# A nanobody against a LysR family regulator

The target, from a LysR family transcriptional regulator of Bacillales: MEYRDWQILHMLYQEQNITKTAQALYISQPALTKRLRQIEKEFDVQIVQRGPRGVQFTPEGEYLARCADEMLLRLRKIKEHVANMKETVTGTLRLGVSNYFARCQLPRLLKLFHRSILVWS

The starting nanobody: QVQLVESGGGLVQAGGSLRLSCAVSGRTDSIRAMGWFRQAPGKEREFVAGIFLALGTTYVADSAKGRFTISRDNAKNSVYLQMDSLKPEDTALYYCAALERLISRKDFKGGEMDYWGQGTQVTVSS

The two are predicted to dock like this:
């Protein structure tokens, strides 16, 4: 699973339409279908099937779409937090000990702060 | 758990502009989508604009396309509806609404929301 795969699942559920999903994500319909099939192979499930009005999500597909929504929303909130930290630190670099960084839920950033400030560049 | 408070309504002449605000309080971290709906006297509540928070995707009703813009200010925990080129037919009680679950765009436009504000009146005089 890659970031693009979460976007495809979320947008496909939102639009209920493969063509509109591809348009919204600025990718070709063949590229969308290829990624969708790769996700299906990874989880050994069918995500969508043909329905009366285009795509219809399977129960497994709906679960994966909920996971995508949660993952994307979490990532957006992390990006917003990091952006606020940049505004707070503009003009003076504050390494890792700020309460703002401590609220970040990215273990990688906390790990880099603790062990490898020297690699921060 | 989630409370929504609209503001910014009022009386404005046709062609004018208003900006509605929706302040969100309570358990805001669970919100997945937010929107604006409106209800004119004697009519059913209808979708105006919406925003899905995961990707920031926005949708605007055909009657308001090109005139209304929905946006979010994460720092202030607020959602806005910028209304330009207002017409007398835009006169209505405008509601902010929020949702804590996954939903399709179609069902969202249908008003299947979890929380509703009390509304703010917008009156457009000719």
């Amino acid at each position: 699973m890659e970031y693009r795969d979460w976007q495809i699942l979320h947008m496909l559920y939102q639009e209920q339409n493969i063509t509109k999903t591809a348009q919204a994500l600025y990718i070709s319909q063949p590229a969308l279908t290829k990624r969708l099939r790769q996700i299906e192979k990874e989880f050994d499930v069918q995500i969508v099937q043909r329905g009366p009005r285009g795509v219809q999500f399977t129960p497994e597909g709906e679960y994966l779409a909920r996971c995508a929504d949660e993952m994307l929303l979490r990532l957006r909130k992390i990006k917003e937090h990091v952006a606020n930290m940049k505004e707070t630190v503009t003009g003076t670099l504050r390494l890792g000990v700020s309460n703002y960084f401590a609220r970040c839920q990215l273990p990688r950033l906390l790990k880099l702060f603790h062990r490898s400030i020297l690699v921060w560049s | 758990q989630v409370q929504l408070v609209e503001s910014g309504g009022g009386l404005v002449q046709a062609g004018g502009s208003l900006r509605l605000s929706c302040a969100v309080s309570g358990r805001t971290d669970s919100i997945r989508a937010m929107g604006w709906f409106r209800q004119a006297p004697g009519k059913e509540r209808e979708f105006v604009a919406g925003i899905f928070l995961a990707l920031g995707t926005t949708y605007v009703a055909d009657s308001a396309k090109g005139r209304f813009t929905i946006s979010r200010d994460n720092a202030k925990n607020s959602v806005y509806l910028q209304m330009d080129s207002l017409k007398p037919e835009d006169t209505a009680l405008y509601y902010c609404a929020a949702l804590e679950r996954l939903i399709s765009r179609k069902d969202f436009k249908g008003g299947e929301m979890d929380y509703w504000g009390q509304g703010t009146q917008v009156t457009v005089s000719s």

The site is largely helical, with one patch running from target Gln7 to Lys20 and another from Ala65 to Glu80. The nanobody meets it mainly through its three binding loops, CDR1 to CDR3. Numbering is sequential along each chain. All structures and outcomes are computed, and none is measured. Each candidate is compared with the template, the best design so far.

## 1. Positions 52, 104 and 108

Tyrosine in place of binder Phe52, proline in place of Ser104 and leucine in place of Phe108 are predicted to strengthen binding. In CDR2, Tyr52 adds target His10 to the existing Gln14 contact. In CDR3, Pro104 rests against target Tyr13 as well as Gln16, while position 108 makes no lasting contact either way. Broader packing probably helps, though no swap is isolated. This becomes the template.

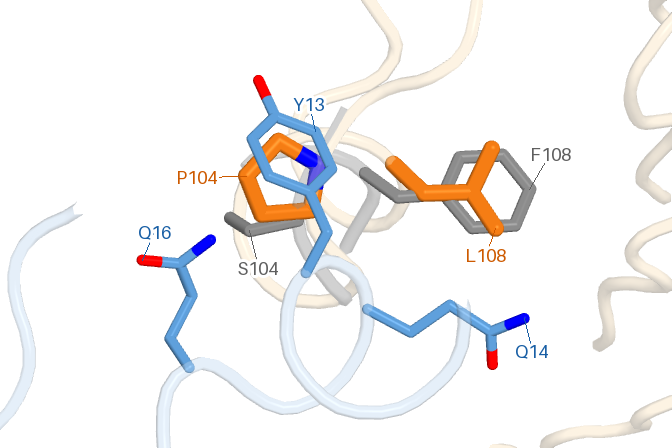
Proline for Ser104 and leucine for Phe108, shown with target Tyr13, Gln14 and Gln16 (old side chains gray, new orange, target blue). Throughout, dashed lines are the polar contacts of just the one model drawn; the description keeps to bonds found in a majority of the models.

## 2. Positions 54, 57 and 104

Glycine in place of binder Ala54, leucine in place of Thr57 and arginine in place of Pro104 are predicted to be severely damaging. No reliable pose emerges. The template's Ala54 nestles against target His10, Leu72 and Leu73, so losing its methyl group may contribute, as may losing the proline's packing.

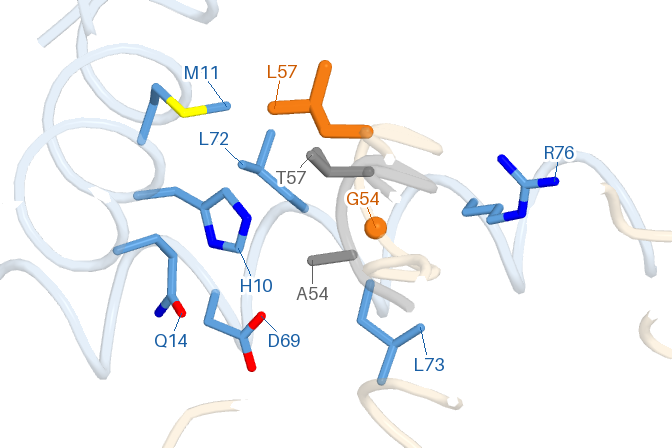
Glycine for Ala54 and leucine for Thr57, with target His10, Met11, Leu72 and Leu73.

## 3. Positions 32, 52 and 105

With histidine in place of binder Arg32, lysine in place of Tyr52 and threonine in place of Arg105, predicted binding weakens sharply. His32 turns a salt bridge with target Asp69 into a hydrogen bond, and Thr105 forfeits one with Glu15. Lys52, Ala54 and Leu102 all lack the template's packing on target His10, a plausible cost.

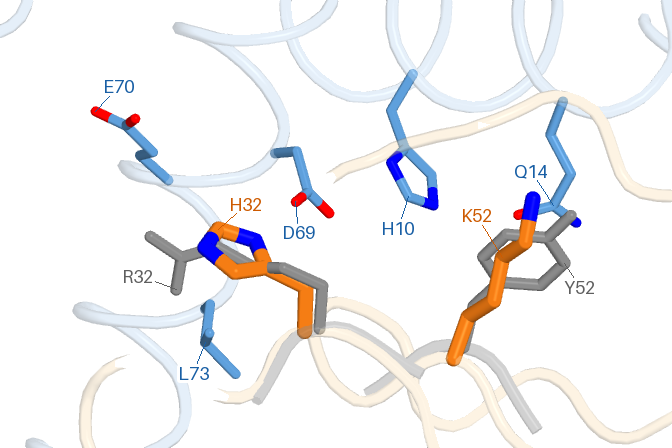
Histidine for Arg32 and lysine for Tyr52, with target His10, Gln14 and Asp69.

## 4. Positions 29, 103 and 105

Glutamate in place of binder Asp29, alanine in place of Ile103 and glycine in place of Arg105 are predicted to be highly damaging. The binding mode is uncertain. Glycine cannot keep the salt bridge to target Glu15 and may loosen CDR3, while glutamate lengthens the side chain that paired with target Lys77.

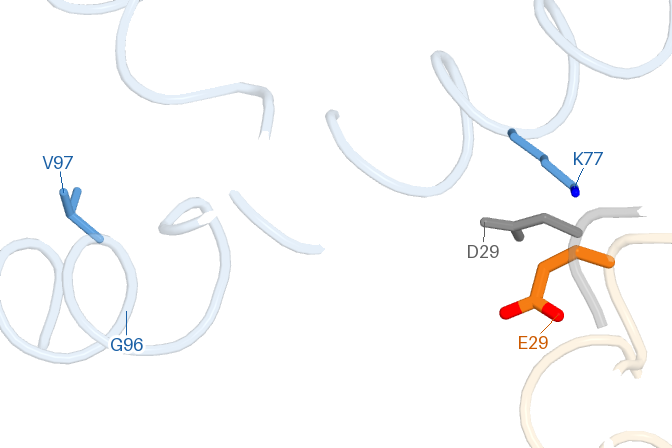
Glutamate for Asp29, with target Lys77.

## 5. Position 32

Serine in place of binder Arg32 is predicted to be advantageous. This CDR1 residue gives up a salt bridge with target Asp69 and packing on Leu73, forming just a hydrogen bond to Asp69. The contacts do not explain the gain, although a short side chain may be easier to accommodate. Ser32 joins the template.

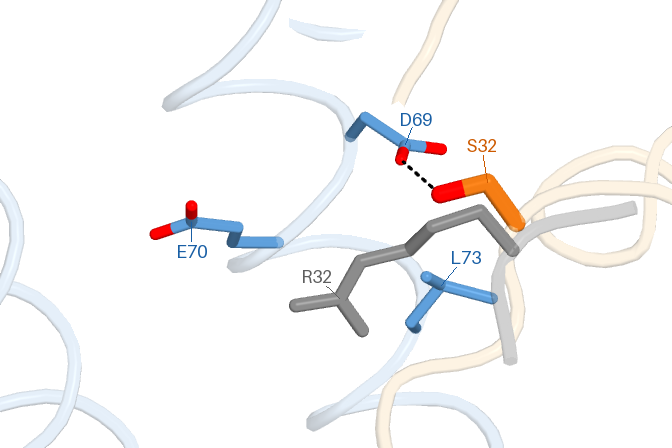
Serine for Arg32, with target Asp69, Glu70 and Leu73.

## 6. Positions 29, 59 and 104

Asparagine in place of binder Asp29, histidine in place of Tyr59 and threonine in place of Pro104 are predicted to weaken binding greatly. Positions 29 and 104 keep their contacts. Tyr59 packs against and hydrogen-bonds to both target Gln14 and Glu15, whereas the shorter histidine retains only the Gln14 bond. Ala54 and Leu102 also lose target His10.

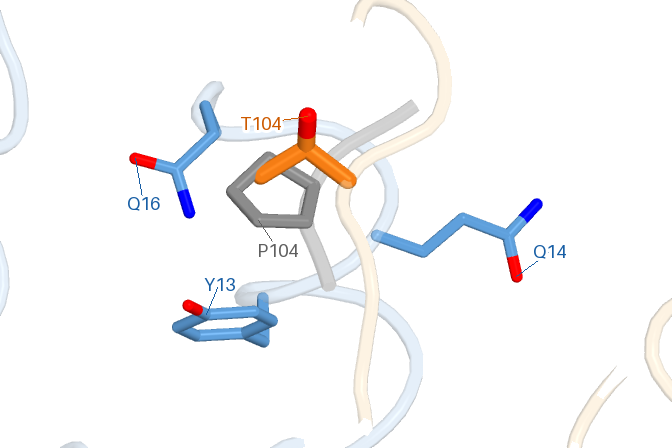
Threonine for Pro104, with target Tyr13, Gln14 and Gln16.

## 7. Positions 52, 55 and 59

A large loss in binding is predicted for leucine in place of both binder Tyr52 and Tyr59, with threonine in place of Leu55. The model finds no dependable pose. Two aromatic rings disappear from around target Gln14, and threonine probably covers His10, Met11 and Leu72 less well than leucine.

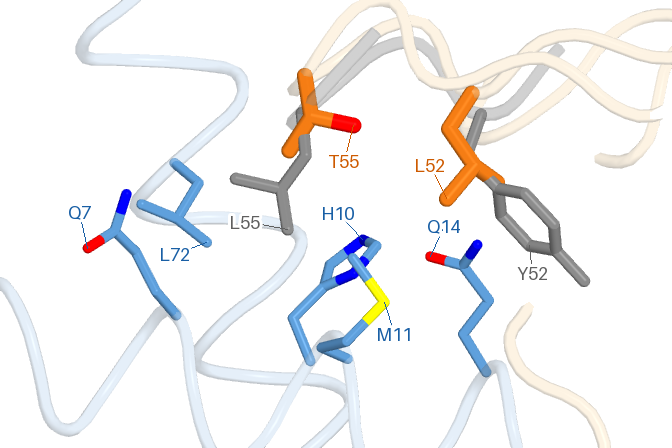
Threonine for Leu55 and leucine for Tyr52, overlaid on the template's pose, with target His10, Met11, Gln14 and Leu72.

## 8. Position 52

Glutamine in place of binder Tyr52 is predicted to be very damaging. This swap alone leaves the pose unresolved. Tyrosine lies against target His10 and Gln14, and a flexible amide presumably cannot replace its broad, flat surface.

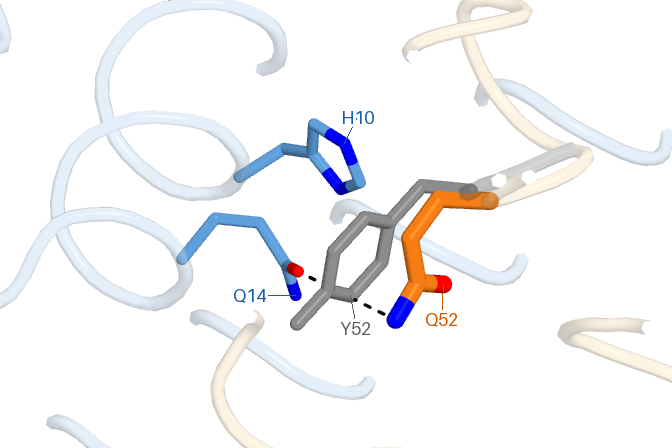
Glutamine for Tyr52, with target His10 and Gln14.

## 9. Positions 32, 53 and 105

Arginine in place of binder Ser32, phenylalanine in place of Leu53 and isoleucine in place of Arg105 are predicted to be tolerated, with little net change. Arg32 restores the salt bridge to target Asp69, and Phe53 keeps the backbone bond to Arg76. Ile105 preserves the backbone bond to Gln14, shedding both attraction to Glu15 and repulsion from Lys20, which may offset each other. The template stands.

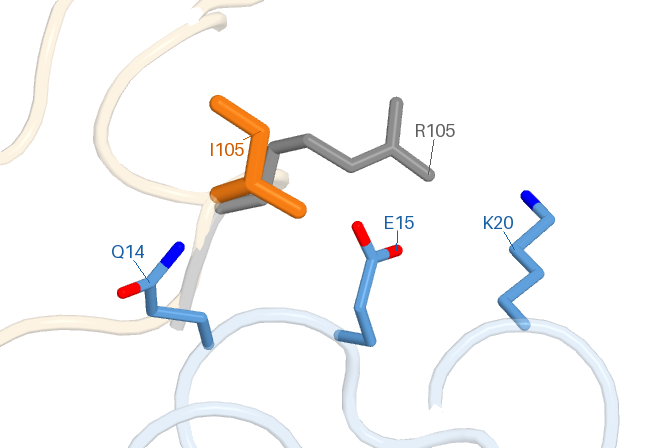
Isoleucine for Arg105, with target Gln14, Glu15 and Lys20.

## 10. Positions 29, 53 and 105

Predicted binding strengthens with proline in place of binder Asp29, phenylalanine in place of Leu53 and lysine in place of Arg105. Where Asp29 only grazes target Lys77, Pro29 makes a backbone hydrogen bond, perhaps by steadying CDR1. Phe53 and Lys105 keep their predecessors' contacts, and Leu55 gains target Gln7. All three swaps enter the template, their separate contributions unknown.

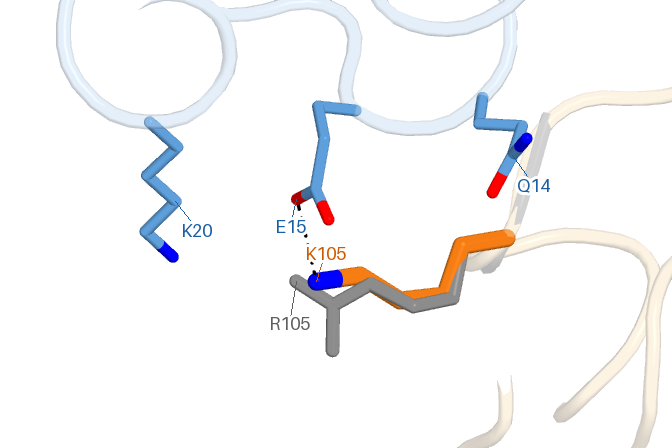
Lysine for Arg105, with target Gln14, Glu15 and Lys20.

## 11. Positions 29, 55 and 105

Threonine in place of binder Pro29, serine in place of Leu55 and glycine in place of Lys105 are predicted to weaken binding drastically. No pose can be trusted. Serine seems too small and polar to cover target Gln7, His10, Met11 and Leu72, and the other swaps may make two loops more flexible.

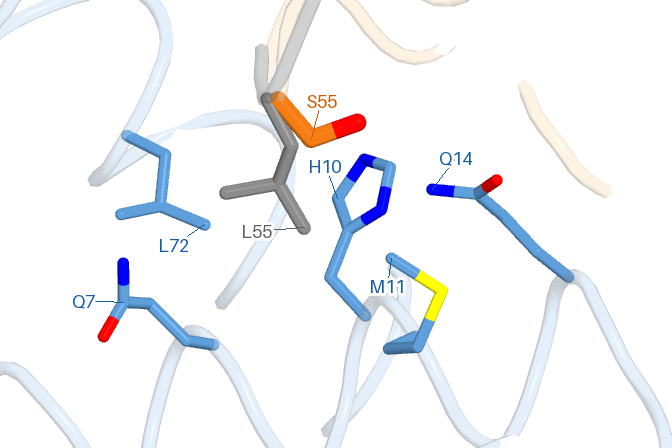
Serine for Leu55, overlaid on the template's pose, with target Gln7, His10, Met11 and Leu72.

## 12. Positions 55, 102 and 105

Phenylalanine in place of binder Leu55, isoleucine in place of Leu102 and asparagine in place of Lys105 are predicted to be heavily damaging. The pose is again doubtful. Each leucine packs against four target residues, so added bulk or altered branching may fit poorly. Asparagine also lacks the charge to pair with target Glu15.

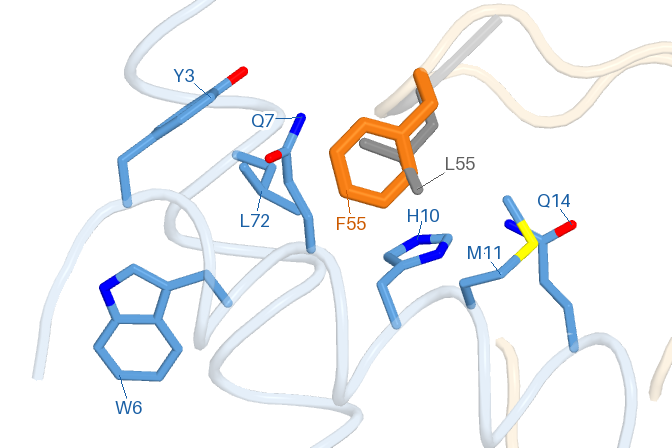
Phenylalanine for Leu55, overlaid on the template's pose, with target Gln7, His10, Met11 and Leu72.

## 13. Positions 32, 54 and 102

For glycine in place of both binder Ser32 and Ala54, with methionine in place of Leu102, the prediction is much weaker binding. Gly32 loses the bond to target Asp69, and Gly54 only brushes His10, Leu72 and Leu73. Met102 exchanges target Ala65 for Gln14 and moves its backbone bond from Arg66 to Asp69, suggesting a differently seated loop.

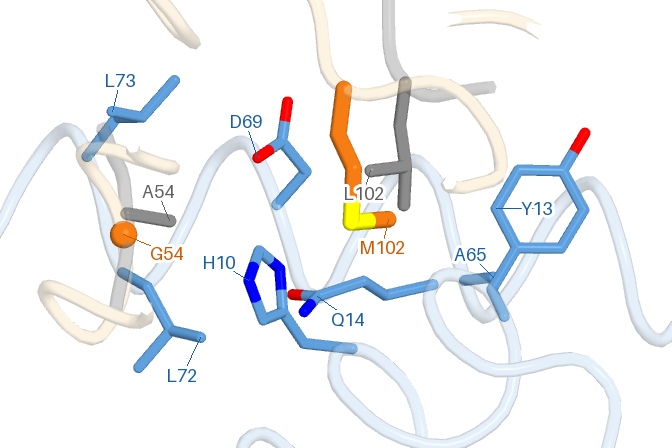
Methionine for Leu102 and glycine for Ala54, with target His10, Ala65, Asp69 and Leu72.

## 14. Positions 29, 32 and 104

Aspartate in place of binder Pro29, arginine in place of Ser32 and serine in place of Pro104, all starting residues, are predicted to be strongly damaging. The salt bridge to target Asp69 returns and the Lys77 bond survives. However, Ser104 loses target Tyr13, Tyr52 loses His10 and Leu55 loses Met11, so packing appears to outweigh that charge pair.

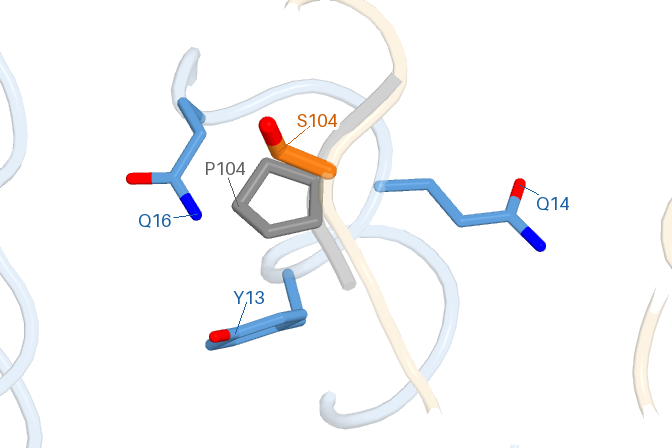
Serine for Pro104, with target Tyr13, Gln14 and Gln16.

## 15. Positions 53, 57 and 59

Tyrosine in place of binder Phe53, glutamine in place of Thr57 and lysine in place of Tyr59 are predicted to weaken binding substantially. Tyr53 keeps the backbone bond to target Arg76, Gln57 hydrogen-bonds to His10 and Gln14, and Lys59 forms a salt bridge with Glu15. Yet the pose shifts, parting Ser32 from target Asp69 and Tyr52 from His10, which may cost more than the new bonds supply.

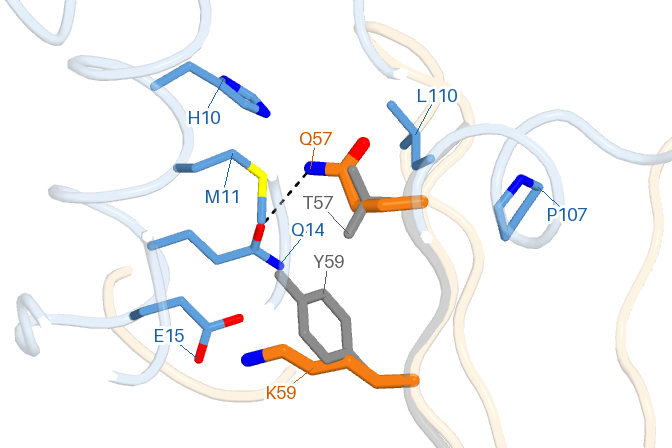
Glutamine for Thr57 and lysine for Tyr59, with the template overlaid on the new pose, near target His10, Met11, Gln14 and Glu15.

## What the target asks of a binder

Candidate 10 is the best design, with a confidently modelled interface and predicted binding far stronger than at the start: QVQLVESGGGLVQAGGSLRLSCAVSGRTPSISAMGWFRQAPGKEREFVAGIYFALGTTYVADSAKGRFTISRDNAKNSVYLQMDSLKPEDTALYYCAALERLIPKKDLKGGEMDYWGQGTQVTVSS

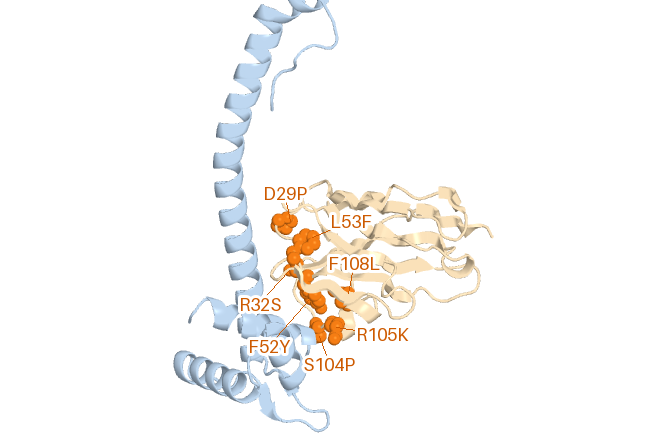
The final complex, with the target pale blue, the binder pale orange and side chains changed from the start as orange spheres.

The predictions favor close packing around target His10, supplied by binder Tyr52, Ala54, Leu55 and Leu102. They support an aromatic ring at 52 and a small polar serine at 32, facing target Asp69. These two preferences rest on single swaps, while the others are inferred from combinations.

Elsewhere, the favored binder keeps alanine at 54, leucines at 55 and 102, and Tyr59 against target Gln14 and Glu15. Pro104 covers target Tyr13, and the backbones of binder residues 29, 53 and 105 bond to target Lys77, Arg76 and Gln14. Lysine suits position 105, though its charge appears dispensable in at least one combination.

The predictions argue against glycine at these contact positions, against removing either CDR2 tyrosine ring, and against gaining a salt bridge at the expense of packing.